Interviewer: This site mixes tyrosine rings and other greasy side chains with acidic and polar groups, so a binder has to cover the former without stranding the latter away from water. It belongs to NADH-quinone oxidoreductase subunit C from Cytophagales, and the binder is a nanobody. Both chains are numbered sequentially, with no antibody scheme.

The target sequence is MQFEDIVKLLQEKLKPAVNIETDMGATPQAIIVPAAHIAQICQILQENPSMYFDYLACITALDNGFEAGTLEVIYNLYSISYNFQLMIKVSVTRNKPGEPLPSIPTVSHLWQAANWHEREAYELVGIHFTGHPDLRRILLPVDWEGHPLRTDYVEPASYHGISTYE

The starting nanobody is QVQLVESGGGLVQAGDSLRLSCAASGLTSSDYWMGWFRQAPGREREFVASITIDFPYIYGTDSVKGRFAISRDNAKNTMYLQMNSLKPEDTAVYYCAAADLYGYPGSDLYWGQGTQVTVSS

Folding the sequences together gives this model.
Amino acid sequence: MQFEDIVKLLQEKLKPAVNIETDMGATPQAIIVPAAHIAQICQILQENPSMYFDYLACITALDNGFEAGTLEVIYNLYSISYNFQLMIKVSVTRNKPGEPLPSIPTVSHLWQAANWHEREAYELVGIHFTGHPDLRRILLPVDWEGHPLRTDYVEPASYHGISTYE
Amino acid sequence: QVQLVESGGGLVQAGDSLRLSCAASGLTSSDYWMGWFRQAPGREREFVASITIDFPYIYGTDSVKGRFAISRDNAKNTMYLQMNSLKPEDTAVYYCAAADLYGYPGSDLYWGQGTQVTVSS
């Protein structure tokens, strides 16, 4: 099964109002999906007997900066059963300082690995995963302020009286 | 040093049942994928069914749904394929496969040597 066949199967399962866009320049080739539909699309990919995406290798979040005004979440999926891979890209509008974090539906009910990947993205980039059973910091102390991988992040001068370097 | 050993194959009549076993050893990660593939004479190897250690998700092709059931005994690192209502078209060599998810996809699947299933009409 080729990338184009995966896109066709997804589009057939989705109503015409949900259009799958592609990024043919990405490696691997990627689909671009609206945040509101990520959990629905991931469920189709996992459960469809022609696809069976049974392994989530990683979730990567990044800040595209103030000019672009978006945060991006990238899902790397594999079907071990059929030896396919697929990249999914989701963009959300970057929040202003002090505003609530942007939200994306969790996929932690589909792959257990998503649980800690989403916690990492939440901690480092500042994306809220709606429906996640335990969305809290995993790397930094629970009382750490800010999201270190945001482009506007400023490292605190000290933490509990210990100097930090830039 | 991962080893997969299949057993339980044989010659049966159409409509009979068989239970295949795959005993795994040498897996160092507790997070691994296991599955069954089959290869009929003159055909390419095809996926049959798989089970993950995450949630009790079971995958199986349409041709075997409702007839085959996959299960796993984690204490014994053994996977089973219960095959019911066997048909002559199920005749194949059945292979157990596993992926150690540490370092995947950079790793190949581990394969057993296969067990022959023959279903006479």

Designer: Every structure and outcome here is computed, and none comes from an assay. Each mutant is compared with the baseline, the best design so far.

Interviewer: How does binding shift with Asp54→His + Tyr59→Phe + Tyr104→Met in the binder? In CDR2, Asp54 touches target Gln112, and Tyr59 lies against target Gln46, Tyr52 and Asp54. In CDR3, Tyr104 meets target Tyr55, Tyr78 and Ile80.

Designer: Predicted binding shifts sharply downward. No reliable pose emerges, and the three changes can't be separated.

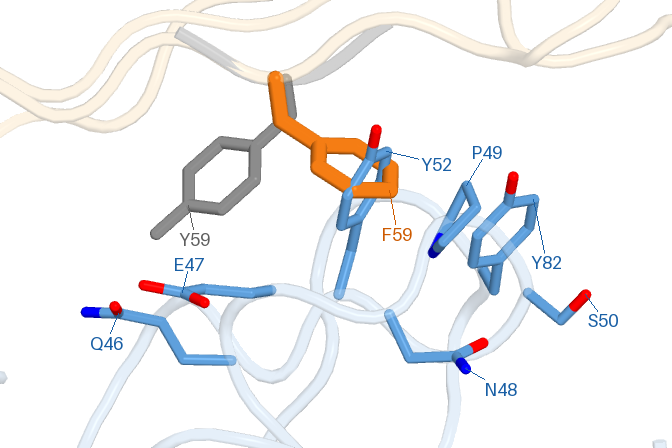
Tyr59→Phe, overlaid on the earlier pose near target Gln46, Tyr52 and Tyr82, with the old side chain gray, the new one orange and the target blue. Here and below, any dashes link polar atoms that lie close in one sampled model; the discussion ignores those that don't recur across predictions.

Interviewer: Would Tyr104→Met alone, at that same tyrosine and isoleucine patch, strengthen the grip?

Designer: No, the modelled grip is far weaker. Methionine makes no lasting contact. In this baseline, a flat ring probably covers the patch better than a flexible chain.

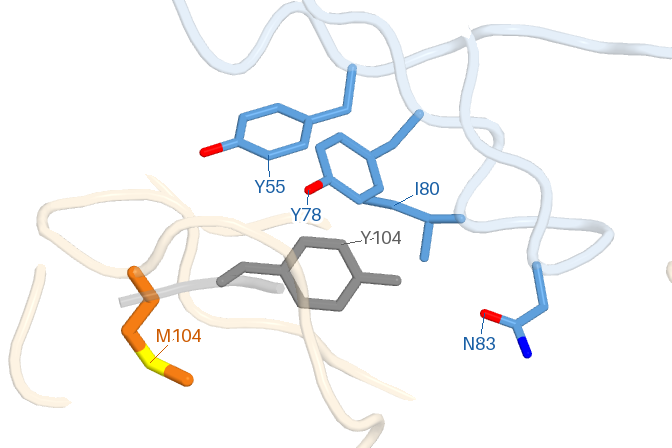
Tyr104→Met with target Tyr55, Tyr78 and Ile80.

Interviewer: Does Thr52→Gly tend to improve or spoil binding? This CDR2 threonine only grazes target Asp54.

Designer: It is predicted to improve it, and becomes the baseline. Glycine makes no steady contact, but binder Ile53 now rests on target Tyr55, while binder Ser50 loses its hydrogen bond to target Ser81. Removing the branched side chain may let the loop settle differently.

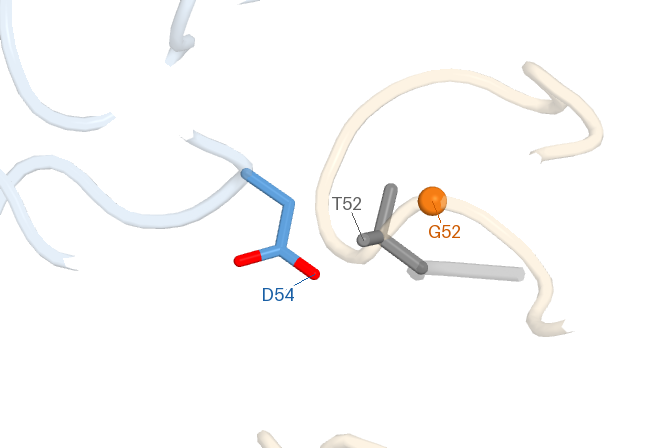
Thr52→Gly with target Asp54.

Interviewer: Does binding survive Tyr104→Asn + Pro105→Asp + Leu109→Gly in CDR3? Tyr104 still covers its patch, while Pro105 brushes target Tyr78 and Leu109 brushes target Ile80.

Designer: No, predicted binding weakens greatly, with no trustworthy pose. Losing the ring is a plausible cause, given the methionine result, but it isn't isolated here.

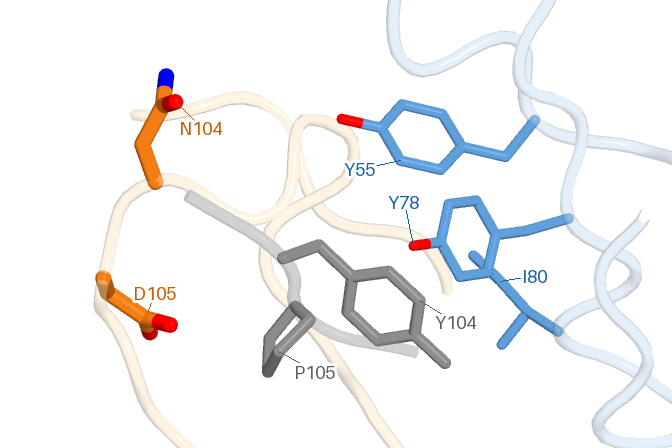
Tyr104→Asn + Pro105→Asp, overlaid on the earlier pose near target Tyr55, Tyr78 and Ile80.

Interviewer: How does Phe55→Tyr change affinity? This CDR2 ring sits against target Leu110, Trp111 and Gln112.

Designer: Computed affinity stays about the same, so the baseline stands. Tyrosine keeps those contacts and adds a hydrogen bond to the backbone of target Ser108. That bond may only repay the cost of taking a hydroxyl out of water.

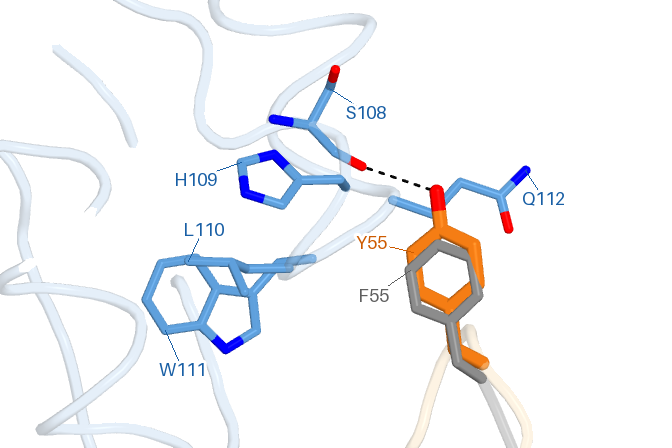
Phe55→Tyr with target Ser108, Leu110, Trp111 and Gln112.

Interviewer: Which way does binding move with Tyr57→Gln, where the CDR2 ring leans on target Gln46?

Designer: Steeply downward in the prediction, and no dependable pose remains. Glutamine may offer too little surface to replace the ring, with no charge to compensate.

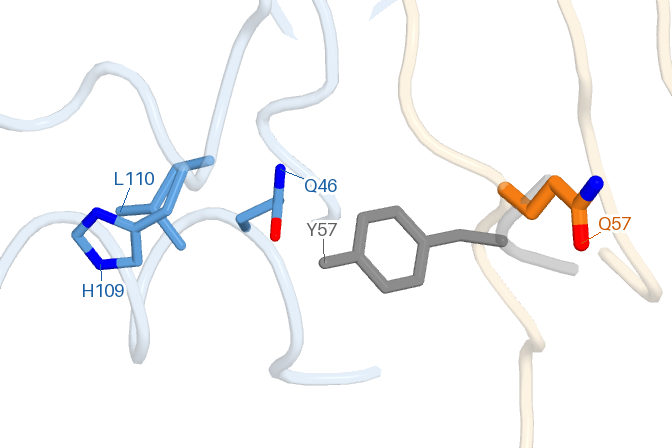
Tyr57→Gln with target Gln46, His109 and Leu110.

Interviewer: Would Ile53→Thr + Phe55→Tyr + Tyr57→Arg tighten the hold? These binder residues touch, respectively, target Tyr55, the stretch from Leu110 to Gln112, and Gln46.

Designer: Yes, the modelled hold strengthens, and all three carry forward. Arg57 keeps the contact with target Gln46 and forms a salt bridge with target Glu47. Binder Thr53 only skims target Asp54, and binder Tyr55 skims target Gln112. The charge pair is an appealing explanation, though arginine is not tested alone.

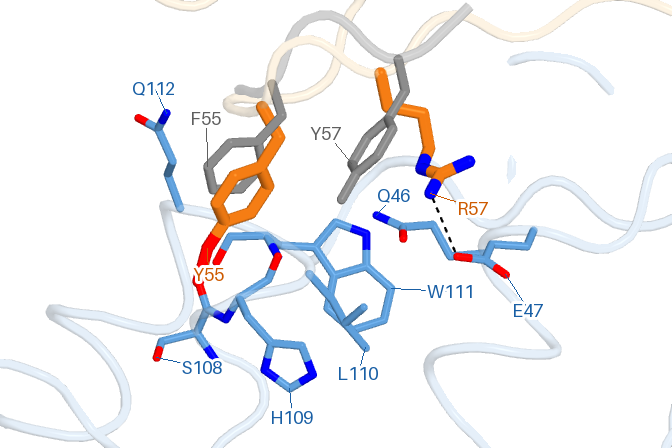
Phe55→Tyr + Tyr57→Arg with target Gln46, Glu47 and Ser108 through Gln112.

Interviewer: Do Asp54→Thr + Arg57→Phe + Tyr104→Arg help or harm? Binder Asp54 lightly touches target Trp111 and Gln112, Arg57 has its salt bridge, and Tyr104 covers its patch.

Designer: They harm predicted binding severely, leaving no credible pose. Phenylalanine can't form the salt bridge, and the ring at 104 goes too, so either loss could matter.

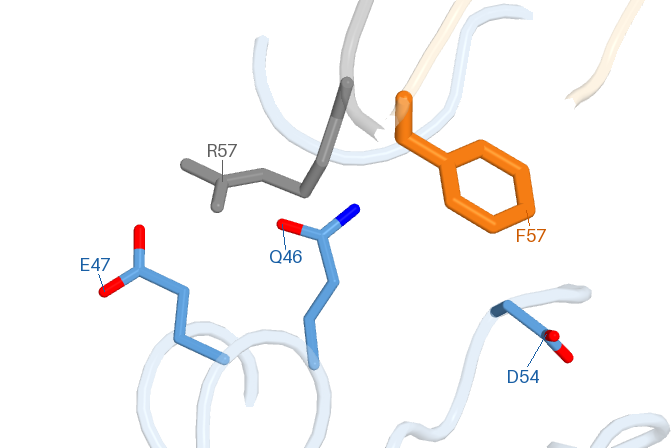
Arg57→Phe, overlaid on the earlier pose near target Gln46, Glu47 and Asp54.

Interviewer: Does binding stay intact with Pro56→Gly + Pro105→Asp + Gly106→Pro? Pro56 in CDR2 has no steady contact, and the two CDR3 residues graze target Tyr78.

Designer: Yes, and it is predicted to improve, making this the baseline. Pro106 sits against target Tyr78, and binder Asp54 settles onto target Trp111. Gly56 and Asp105 hold no contact. Proline suits an aromatic face, and moving prolines may reshape both loops, but the credit belongs to the set.

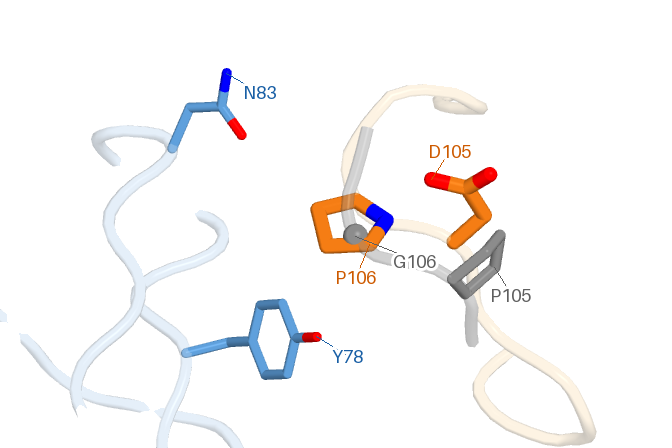
Gly106→Pro + Pro105→Asp with target Tyr78 and Asn83.

Interviewer: What do Ser50→Asn + Asp54→Asn + Tyr104→Trp do to affinity? Ser50 in CDR2 brushes target Asp54 and Ser81. Binder Asp54 rests on target Trp111 and hydrogen-bonds to the backbone of target Gln112. Tyr104 has no steady contact in this baseline.

Designer: They lower computed affinity. Yet Asn50 hydrogen-bonds to target Asp54 and Ser81, Trp104 covers target Tyr55, Tyr78 and Ile80, and binder Tyr59 gains a bond to target Gln46. Asn54 stays on Trp111 but trades the Gln112 bond for one to the backbone of target Asp54. The contacts don't readily explain the decline.

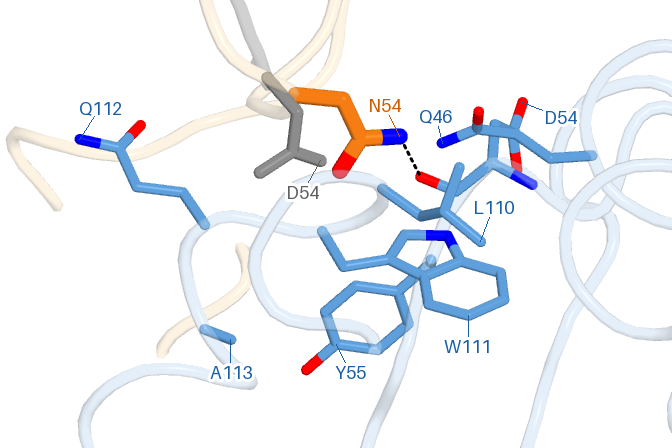
Asp54→Asn with target Asp54, Trp111 and Gln112.

Interviewer: How does binding shift with Ser50→Lys + Tyr104→Phe + Pro106→Glu? Of these, only Pro106 has a firm contact, on target Tyr78.

Designer: It shifts far downward in the model, with no reliable pose. Lysine may crowd a spot that fits serine, or glutamate may suit the target's ring poorly.

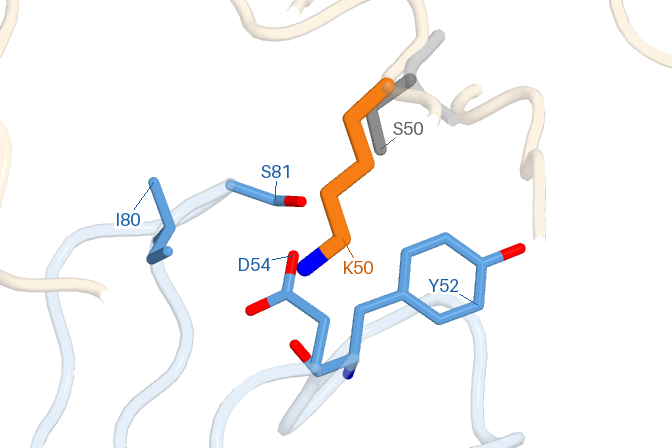
Ser50→Lys, overlaid on the earlier pose near target Tyr52, Asp54 and Ser81.

Interviewer: Would Tyr59→Ser strengthen the grip? The ring spans target Gln46, Tyr52 and Asp54.

Designer: No, the predicted grip weakens. Serine merely grazes target Pro49 and Tyr82, although framework Phe37 gains a contact with target Ser81. A hydroxyl without the ring apparently can't fill that space.

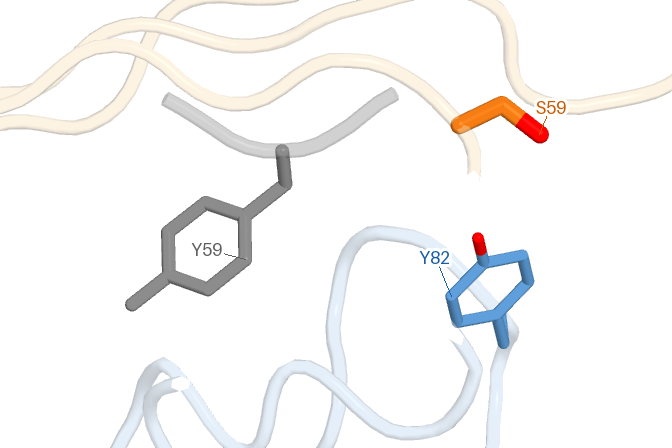
Tyr59→Ser, with the old binder overlaid on the new pose near target Tyr82.

Interviewer: Do Tyr59→Leu + Leu101→Asp + Pro106→Val improve or spoil binding? Tyr59 and Pro106 sit as before. Leu101 in CDR3 lies against target Tyr55 and hydrogen-bonds to it through the backbone.

Designer: They spoil predicted binding badly, and no convincing pose appears. Three contacts change at once, and a charge replacing leucine beside a ring is just one possible cause.

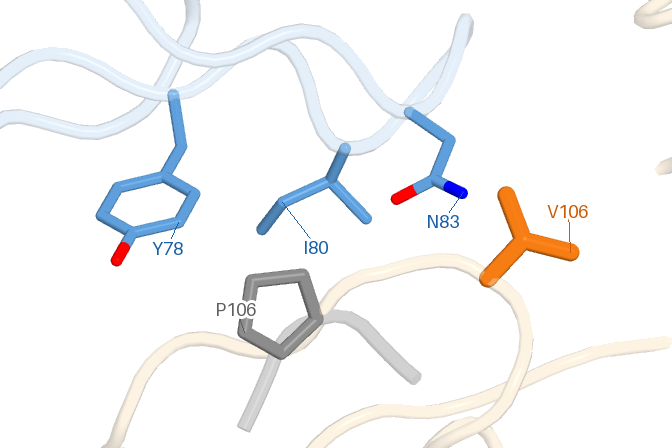
Pro106→Val, overlaid on the earlier pose near target Tyr78, Ile80 and Asn83.

Interviewer: Does binding survive Tyr59→Gly + Leu101→Thr + Tyr104→His? The first two hold those same contacts, and Tyr104 has no steady one.

Designer: No, modelled binding is far weaker, and the pose moves. Thr101 keeps leucine's contacts and His104 adds a backbone bond to target Tyr55, but Gly59 only brushes target Tyr82. Binder Arg57 and Ile58 pick up target Tyr52, while binder Asp54 and Tyr55 lose their hold on target Trp111, Gln112 and Ser108. Losing the ring at 59 may let CDR2 slide.

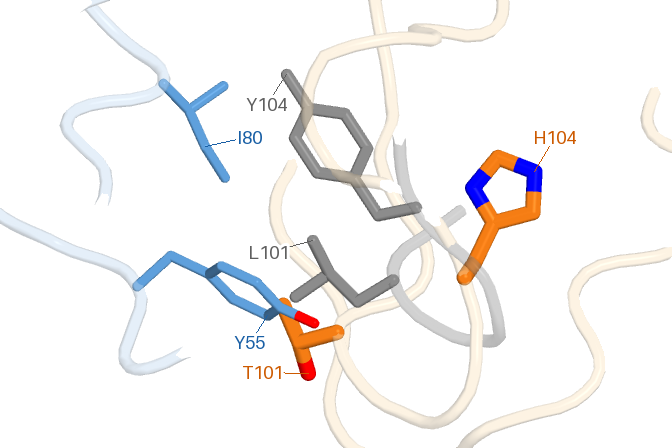
Leu101→Thr + Tyr104→His with target Tyr55 and Ile80.

Interviewer: How does Tyr104→Ser alone change affinity, with that tyrosine making no lasting contact?

Designer: Predicted affinity is about unchanged, and the baseline stays. Serine makes no steady contact either. The ring that mattered at the start seems dispensable here, perhaps because Pro106 now covers target Tyr78.

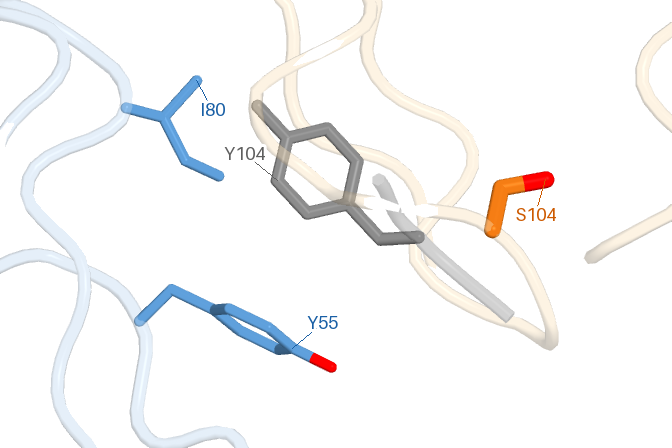
Tyr104→Ser with target Tyr55 and Ile80.

Interviewer: Which design comes out best overall?

Designer: The one carrying Thr52→Gly + Ile53→Thr + Phe55→Tyr + Pro56→Gly + Tyr57→Arg + Pro105→Asp + Gly106→Pro. It is predicted to bind far better than the start, with a confidently modelled interface.

Its sequence is QVQLVESGGGLVQAGDSLRLSCAASGLTSSDYWMGWFRQAPGREREFVASIGTDYGRIYGTDSVKGRFAISRDNAKNTMYLQMNSLKPEDTAVYYCAAADLYGYDPSDLYWGQGTQVTVSS

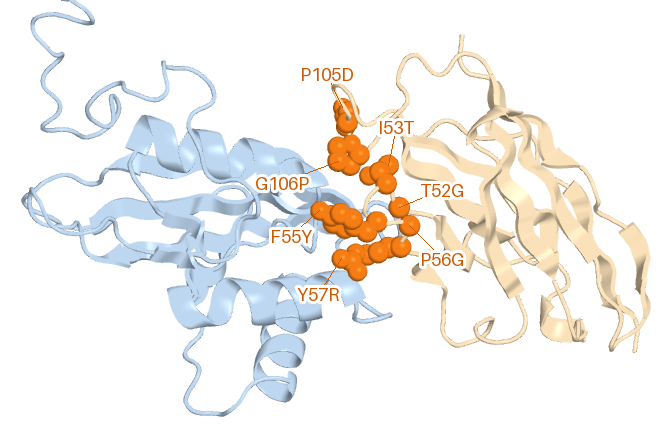
The final complex, with the target pale blue, the binder pale orange and side chains that differ from the start as orange spheres.

Interviewer: What does this target want from a binder?

Designer: The predictions favor aromatic cover across the site. Binder Tyr59 spans target Gln46, Tyr52 and Asp54, and shrinking it to serine costs predicted binding. Trp33 hydrogen-bonds to target Asp54 and covers Ile80, while framework Phe47 meets target Tyr52, Ser81 and Tyr82, though neither is varied. In CDR3, nonpolar Leu101 and Pro106 sit on target Tyr55 and Tyr78.

They also favor polar groups that reach the target's backbone. Binder Asp54 bonds there to Gln112, Tyr55 to Ser108 and Arg57 to His109. In the final model, that arginine also bonds to target Gln46, rather than forming its earlier salt bridge. Glycine is preferred to threonine at binder position 52.

They argue against glutamine at 57, small residues at 59, and removing the ring at 104 while it still touches the target. Added hydrogen bonds alone don't guarantee better predicted binding.